Designing a nanobody against a Sphaerobacter PRC-barrel protein

The target, a PRC-barrel domain-containing protein: MSEHRADIHRGVPVVDSDGRGVGIVAGVREDDFLVHRLEACGIYIPKDAVARVESDRVVLSRGVTDIELERWPREMHWPISAGAGGADDFPS

The starting nanobody: QVQLVESGGGSVQPGESLRLSCQASGRFFILFHMAWYRQAPGKQRELVARILNNGRTTYGDSAWGRFTISRDNTRNTVYLQMTSLNVEDTAVYYCNGDFGVGSSLYGVTEYWGRGTQVTVSS

Co-folded model of the target and the binder:
């Protein structure tokens, strides 16, 4: 039977391999998903880093230490809610 | 920043019950492991009960069989229902929240309330 890997959606809580909170899904792309984190920048987590999707959360295959060491893209600036694909340089 | 505010403490007689509440701020409450600790005068702070972000609970020896921890993720609240209180339960009870990722690996991932006094005396 197939699993629920395609059921990652905005609003779903995300935990690490030890069950500790990572963040909340803010967006989903073809091969990764954006997770907003407490007191840290958002991070794009690849879907292949997901160990399983439970009914109420996404569980990653990695612990928080390993997640911080990965070179996965970070959300650096304003969320892209206003950009139409242009390279906008927002002043601080 | 997460703030935790306890309420429900007070003075009761042995054998009575109390329910403590802890209100948490912020949108990440559902990801926190929450706990109650207590500290009696002259004693070290000890775990009373913990409830993980998945609802699983554990209890310290002092609470076993008498206290129940629960959480309401829609109200950002954790509760401690205490029954069969005795004088040895007199302490300040502290709400604790543990959020293990997204911040420093060196541990600004724990948040504490100011505490609420519980006094059991005849």
């Amino acid at each position: 039977m197939s699993e629920h890997r395609a059921d990652i959606h905005r609003g779903v809580p995300v935990v690490d391999s030890d069950g500790r909170g990572v963040g909340i899904v803010a967006g989903v792309r073809e091969d990764d998903f954006l997770v907003h984190r407490l007191e840290a920048c958002g991070i794009y987590i690849p879907k292949d880093a997901v160990a399983r999707v439970e009914s109420d959360r996404v569980v990653l295959s990695r612990g928080v230490t390993d997640i911080e060491l990965e070179r996965w893209p970070r959300e650096m600036h304003w969320p892209i809610s206003a950009g139409a694909g242009g390279a906008d340089d927002f002043p601080s | 920043q997460v703030q935790l505010v306890e309420s429900g403490g007070g003075s009761v007689q042995p054998g009575e019950s109390l329910r403590l509440s802890c209100q948490a701020s912020g949108r990440f409450f559902i990801l926190f492991h929450m706990a109650w600790y207590r500290q009696a005068p002259g004693k070290q702070r000890e775990l009373v009960a913990r409830i993980l972000n998945n609802g699983r609970t554990t209890y310290g020896d002092s609470a076993w069989g008498r206290f129940t921890i629960s959480r309401d993720n829609t109200r950002n609240t954790v509760y401690l229902q205490m029954t069969s209180l005795n004088v040895e339960d007199t302490a300040v009870y502290y709400c604790n929240g543990d959020f293990g990722v997204g911040s420093s690996l060196y541990g600004v991932t724990e948040y504490w309330g100011r505490g609420t006094q519980v006094t059991v005396s005849s």

The target's site spans strands (P13 to V15, V22 to I24, H36, R57), loops (G19 to G21, R37 to E39) and helical residues V64, T65 and E68. Both chains are numbered sequentially, without antibody conventions. All structures and binding effects here are model predictions, and experiments might disagree. Each mutant is compared with the parent sequence, meaning the best design so far. Replacements always belong to the binder.

1. Is I30F with F99T likely to harm binding? Result: Yes, likely very harmful. In the parent, I30 in CDR1 grazes target P13, while F99 in CDR3 rests on target G21, V22 and L38. The mutant has no reliable pose. Small, polar threonine may cover that nonpolar patch poorly, though the added bulk at 30 could also matter.

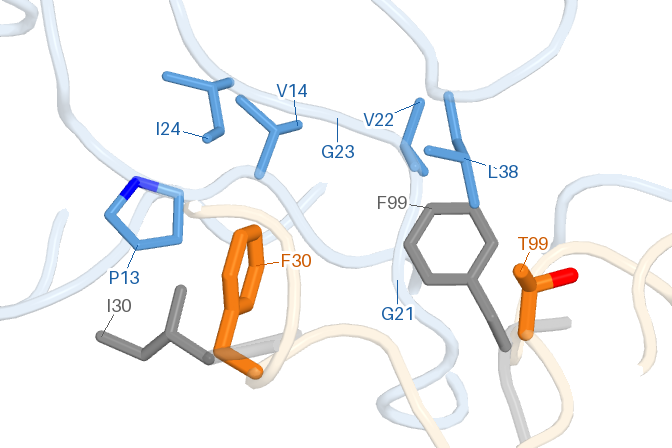
I30F and F99T near target P13, G21, V22 and L38, with old side chains gray, new ones orange and target residues blue. Only one of the repeated predictions is pictured each time, with dashes for its possible hydrogen bonds; the text follows the consensus of the predictions, so the two can differ.

2. Suppose F99M and Y106D are introduced. What happens to binding? Result: It likely improves, and both carry forward. Flexible, nonpolar methionine keeps the same three target partners. Position 106 in CDR3, previously without a lasting contact, forms a salt bridge with target R74, despite approaching negatively charged target E68. Binder V101 also settles against target R20. Either replacement could explain the gain.

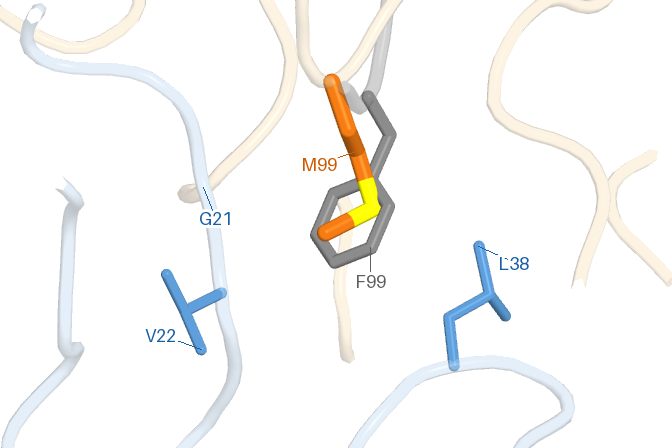
F99M beside target G21, V22 and L38.

3. Does R27Y with S104N hurt or help? Result: It is predicted to hurt badly. In CDR1, tyrosine lies against target I24, which arginine only brushed, and position 104 in CDR3 trades a faint touch on target E68 for one on R20. But the pose shifts: binder N53 loses its hydrogen bonds to target R57, and M99 leaves target V22. Those losses probably outweigh the new packing.

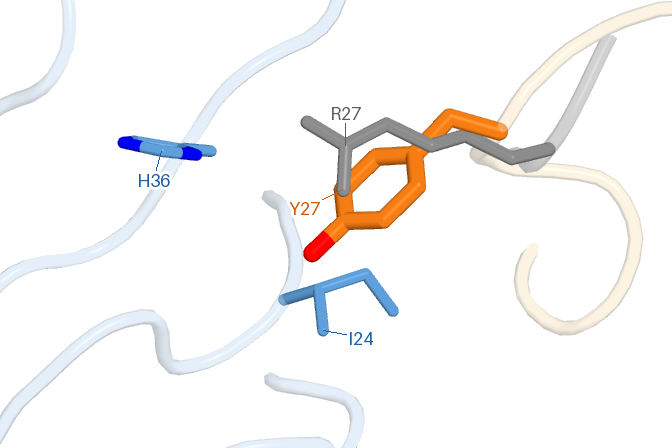
R27Y beside target I24 and H36.

4. After N53R and G100D, how well does the nanobody bind? Result: Probably far less well. The parent's N53, in CDR2, hydrogen-bonds to target R57 and the backbone of target G19, while G100 in CDR3 skims target R20. No convincing pose remains. Asparagine's compact amide may fit where longer side chains cannot, and replacing glycine may constrain CDR3.

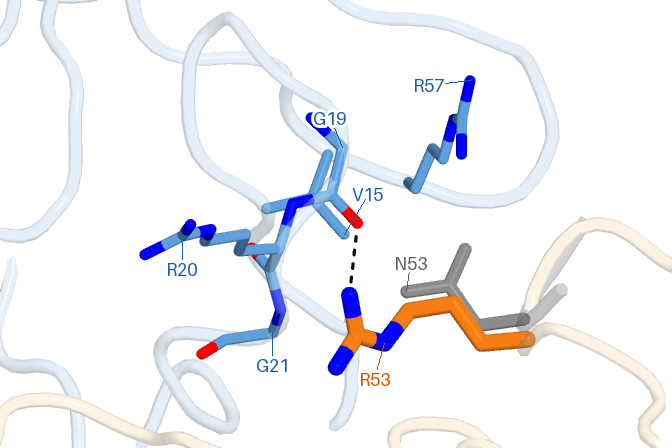
N53R near target G19, R20 and R57.

5. Help me check this one: does F28Y with N54E make a better binder? Result: No, a poorer one is predicted. In CDR1, tyrosine keeps phenylalanine's packing against target I24, R37 and L38, but drops H36. Position 54 in CDR2 only grazes target R57, before and after. Binder V2 loses target L38, and V101 loses target R20. Thinner packing may explain the decline, but neither replacement is isolated.

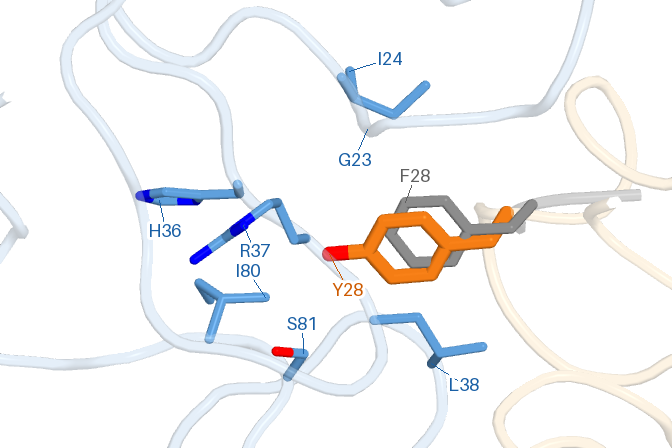
F28Y among target I24, H36, R37 and L38.

6. How does the F28I, V108E mutant stack up against the parent sequence? Result: Far behind in predicted binding. F28 spreads across four target residues, and V108 in CDR3 lightly touches target L38. The mutant finds no dependable pose. Branched isoleucine may be a poor substitute for a flat ring, and glutamate brings charge near a nonpolar surface.

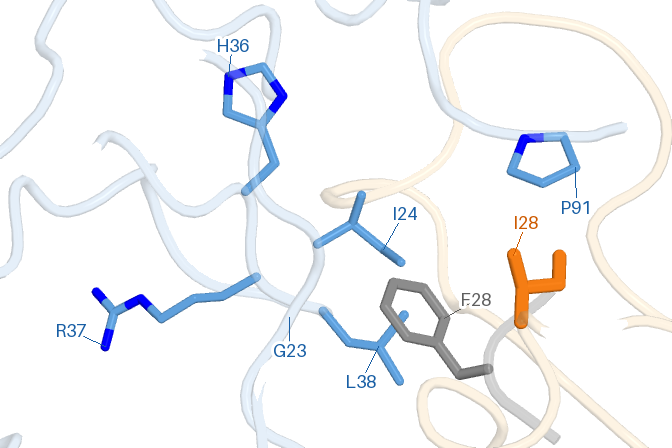
F28I among target I24, H36, R37 and L38.

7. Is H33S with N53E likely to be harmful? Result: Yes, likely severely so. H33 in CDR1 only skims target G19 and R20, whereas N53 makes three hydrogen bonds. The mutant's placement is uncertain. Glutamate complements target R57 in charge, but it is longer than asparagine and its side chain cannot donate a hydrogen bond, which may matter more.

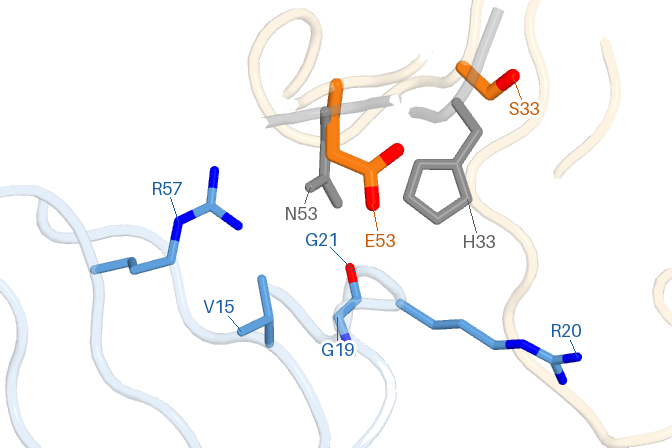
N53E and H33S near target G19, R20 and R57.

8. Suppose we introduce V101A and S104Q. What follows? Result: Binding likely improves, and both join the parent sequence. In CDR3, alanine gives up valine's packing on target R20 and lightly touches target G21, V22, R37 and V64. Position 104 moves its faint contact from target E68 to R74. Binder D98 gains a salt bridge with target R20, perhaps because the loop settles differently.

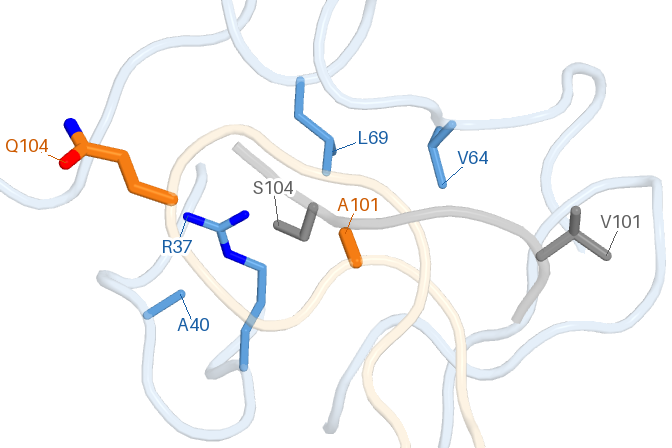
V101A and S104Q near target R37, A40, V64 and L69, with the old binder laid onto the new pose.

9. Does F28I with L105R help or hurt? Result: It is expected to hurt greatly. F28 now covers target G23, I24, H36, R37 and L38, while L105 in CDR3 has no stable partner. No credible pose emerges. Isoleucine at 28 has now fared badly in two pairings, suggesting that the ring matters.

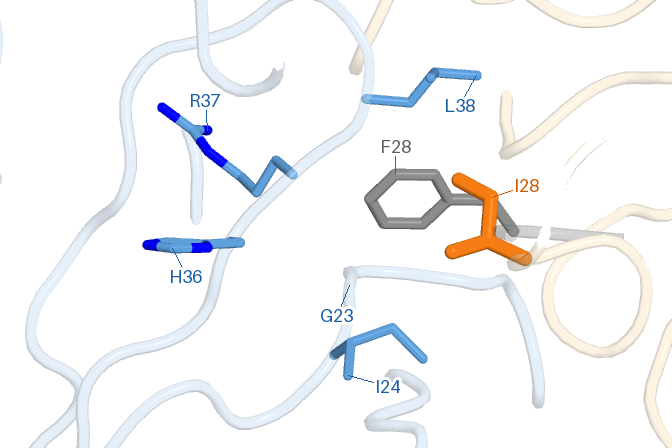
F28I among target G23, I24, H36, R37 and L38.

10. With R27Q and S103R, how well does the nanobody bind? Result: Probably much worse. R27 only brushes target I24 and H36, and S103 in CDR3 makes no lasting contact, yet the mutant cannot be placed reliably. These slight contacts do not explain the drop.

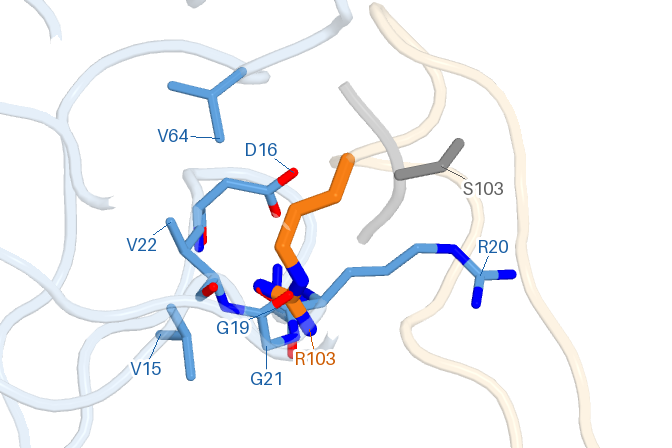
S103R near target D16, R20, V22 and V64, with the mutant laid onto the earlier pose.

11. Check another with me: does F28Y with D98E give a better binder? Result: Yes, it is predicted to, and both are kept. Tyrosine retains target I24, R37 and L38 but loses G23 and H36. In CDR3, glutamate gives up aspartate's salt bridge with target R20. The contacts do not account for the gain. F28Y fared worse alongside N54E, so its companion or background evidently matters.

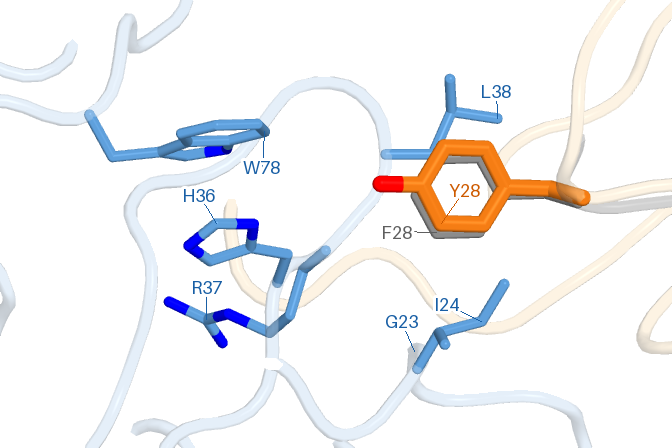
F28Y near target G23, I24, H36, R37 and L38.

12. Where does the H33D, L105Y mutant stand against the parent sequence? Result: Far behind, as modelled. Position 33 loses its faint touch on target G19 and still only grazes R20, forming no salt bridge. Position 105 loses its slight contact with target T65. Such small changes leave the large decline unexplained.

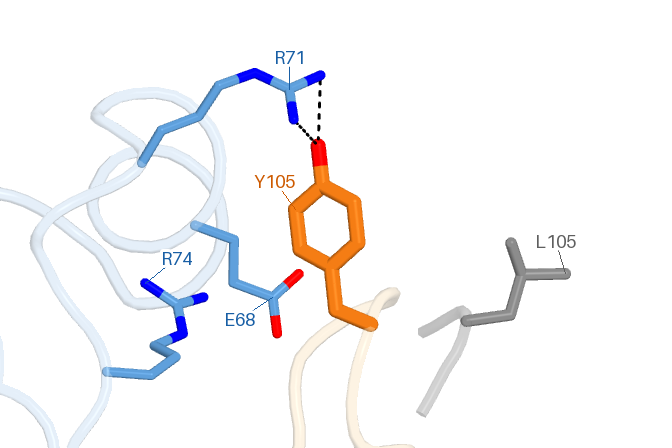
L105Y near target E68, R71 and R74, with the old binder laid onto the new pose.

13. Is N53Y with V108E likely to damage binding? Result: Yes, likely by a lot. In the parent, N53 bonds to target G19 and R57, and V108 now leans on target R20. The mutant has no trustworthy pose. Tyrosine may be too bulky to reproduce those bonds, and glutamate's attraction to arginine apparently offers no rescue.

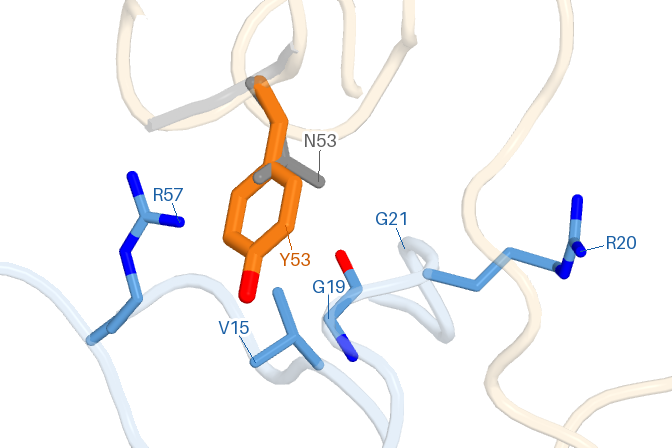
N53Y near target G19, R20 and R57, with the mutant laid onto the earlier pose.

14. Suppose L105P and Y111F go in. What happens? Result: Binding likely strengthens, and both carry forward. Proline grazes target T65, as leucine did. At 111 in CDR3, removing the hydroxyl costs a hydrogen bond to target E39, but the ring stays on target L38. Binder F32 loses its own contact with that leucine. Proline might stiffen the loop favorably, though the contacts show no clear cause.

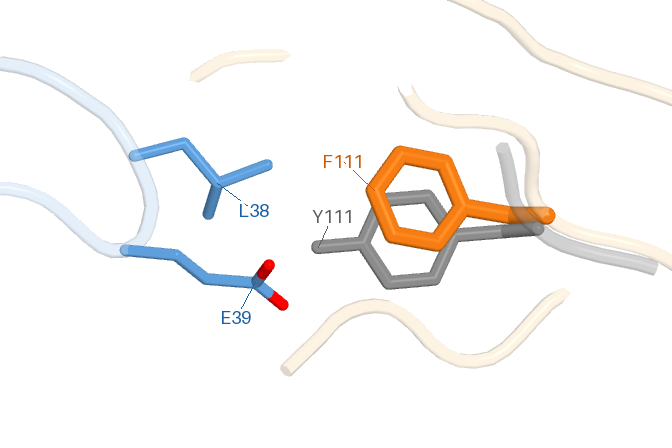
Y111F beside target L38 and E39.

15. Does G100Q with G102D hurt or help? Result: It is predicted to hurt sharply. G100 shares a backbone-to-backbone hydrogen bond with target G21, and G102, also in CDR3, skims target V64, T65 and E68. No clear pose survives. Glycine may allow a close approach or bend that side chains obstruct, and target E68 could repel aspartate.

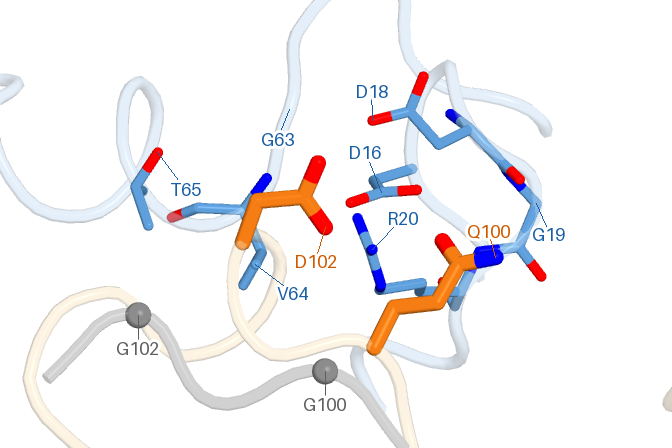
G100Q and G102D near target D18, R20, V64 and T65, with the mutant laid onto the earlier pose.

16. After M99Q and F111I, how good is binding? Result: Probably far weaker. M99 covers target G21, V22 and L38, and F111 also presses on that leucine. The mutant lacks a reliable pose. Glutamine is about methionine's size but polar, echoing threonine earlier, while isoleucine removes a ring. Either could undermine this nonpolar cluster.

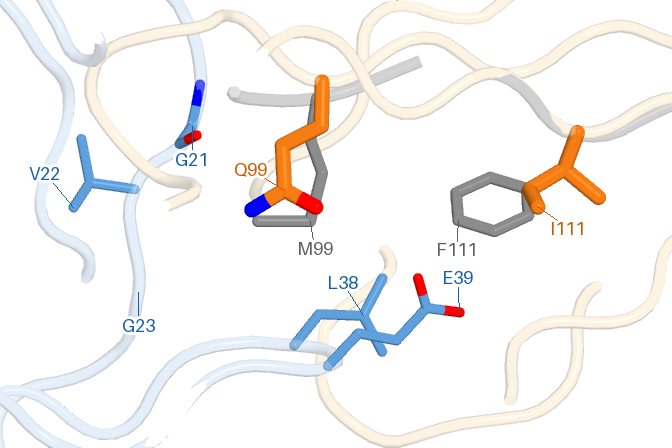
M99Q and F111I near target G21, V22, L38 and E39, with the mutant laid onto the earlier pose.

17. Would you check whether restoring two starting residues, through Y28F and M99F, makes a better binder? Result: No, a much poorer one is predicted. Position 28 adds target G23 to its partners, and 99 keeps the same three. Binder R27 gains a hydrogen bond to target H36, and F32 regains target L38. The contacts do not explain the loss, and having more of them is no guarantee of improvement.

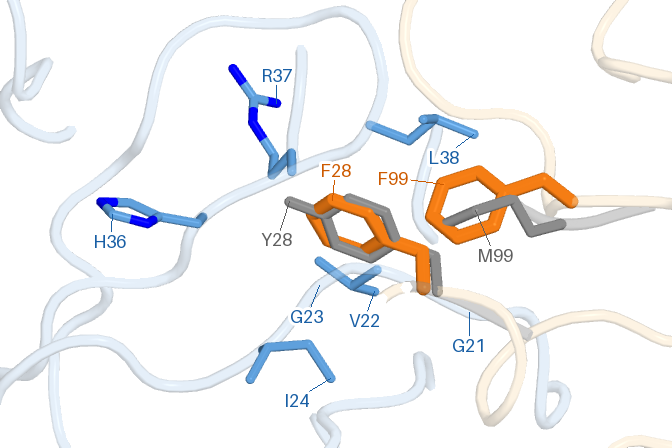
Y28F and M99F among target G21, V22, G23, I24, H36 and L38.

The best design is mutant 14, carrying F28Y, D98E, F99M, V101A, S104Q, L105P, Y106D and Y111F. It has a confidently modelled interface and is predicted to bind far better than the start.

Its sequence: QVQLVESGGGSVQPGESLRLSCQASGRYFILFHMAWYRQAPGKQRELVARILNNGRTTYGDSAWGRFTISRDNTRNTVYLQMTSLNVEDTAVYYCNGEMGAGSQPDGVTEFWGRGTQVTVSS

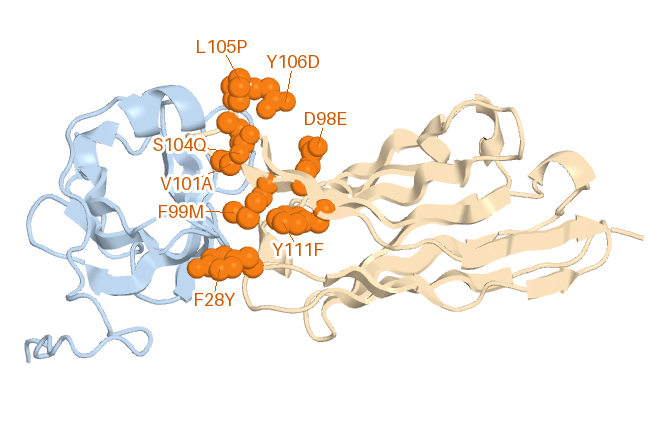
The final complex, with the target pale blue, the binder pale orange and side chains that differ from the start as orange spheres.

What does this target want? The predictions favor nonpolar cover around target L38, supplied by binder V2, Y28, M99 and F111. They favor an aromatic ring at 28, reaching target I24, H36 and R37, and a nonpolar side chain at 99, over target G21 and V22. Tyrosine and methionine are the preferred pair in the final background. Binder I30 and L31 add aliphatic packing on target P13, and V108 rests on target R20. The polar anchors are binder N53, bonding to target G19 and R57, and G100, bonding to the backbone of target G21.

The predictions disfavor isoleucine at 28, polar residues at 99, longer or charged residues at 53, glutamate at 108, and replacing the glycines at 100 and 102. Since replacements always come in pairs here, these preferences remain inferences. By contrast, the salt bridge from 98 and the hydrogen bond from 111 both appear dispensable.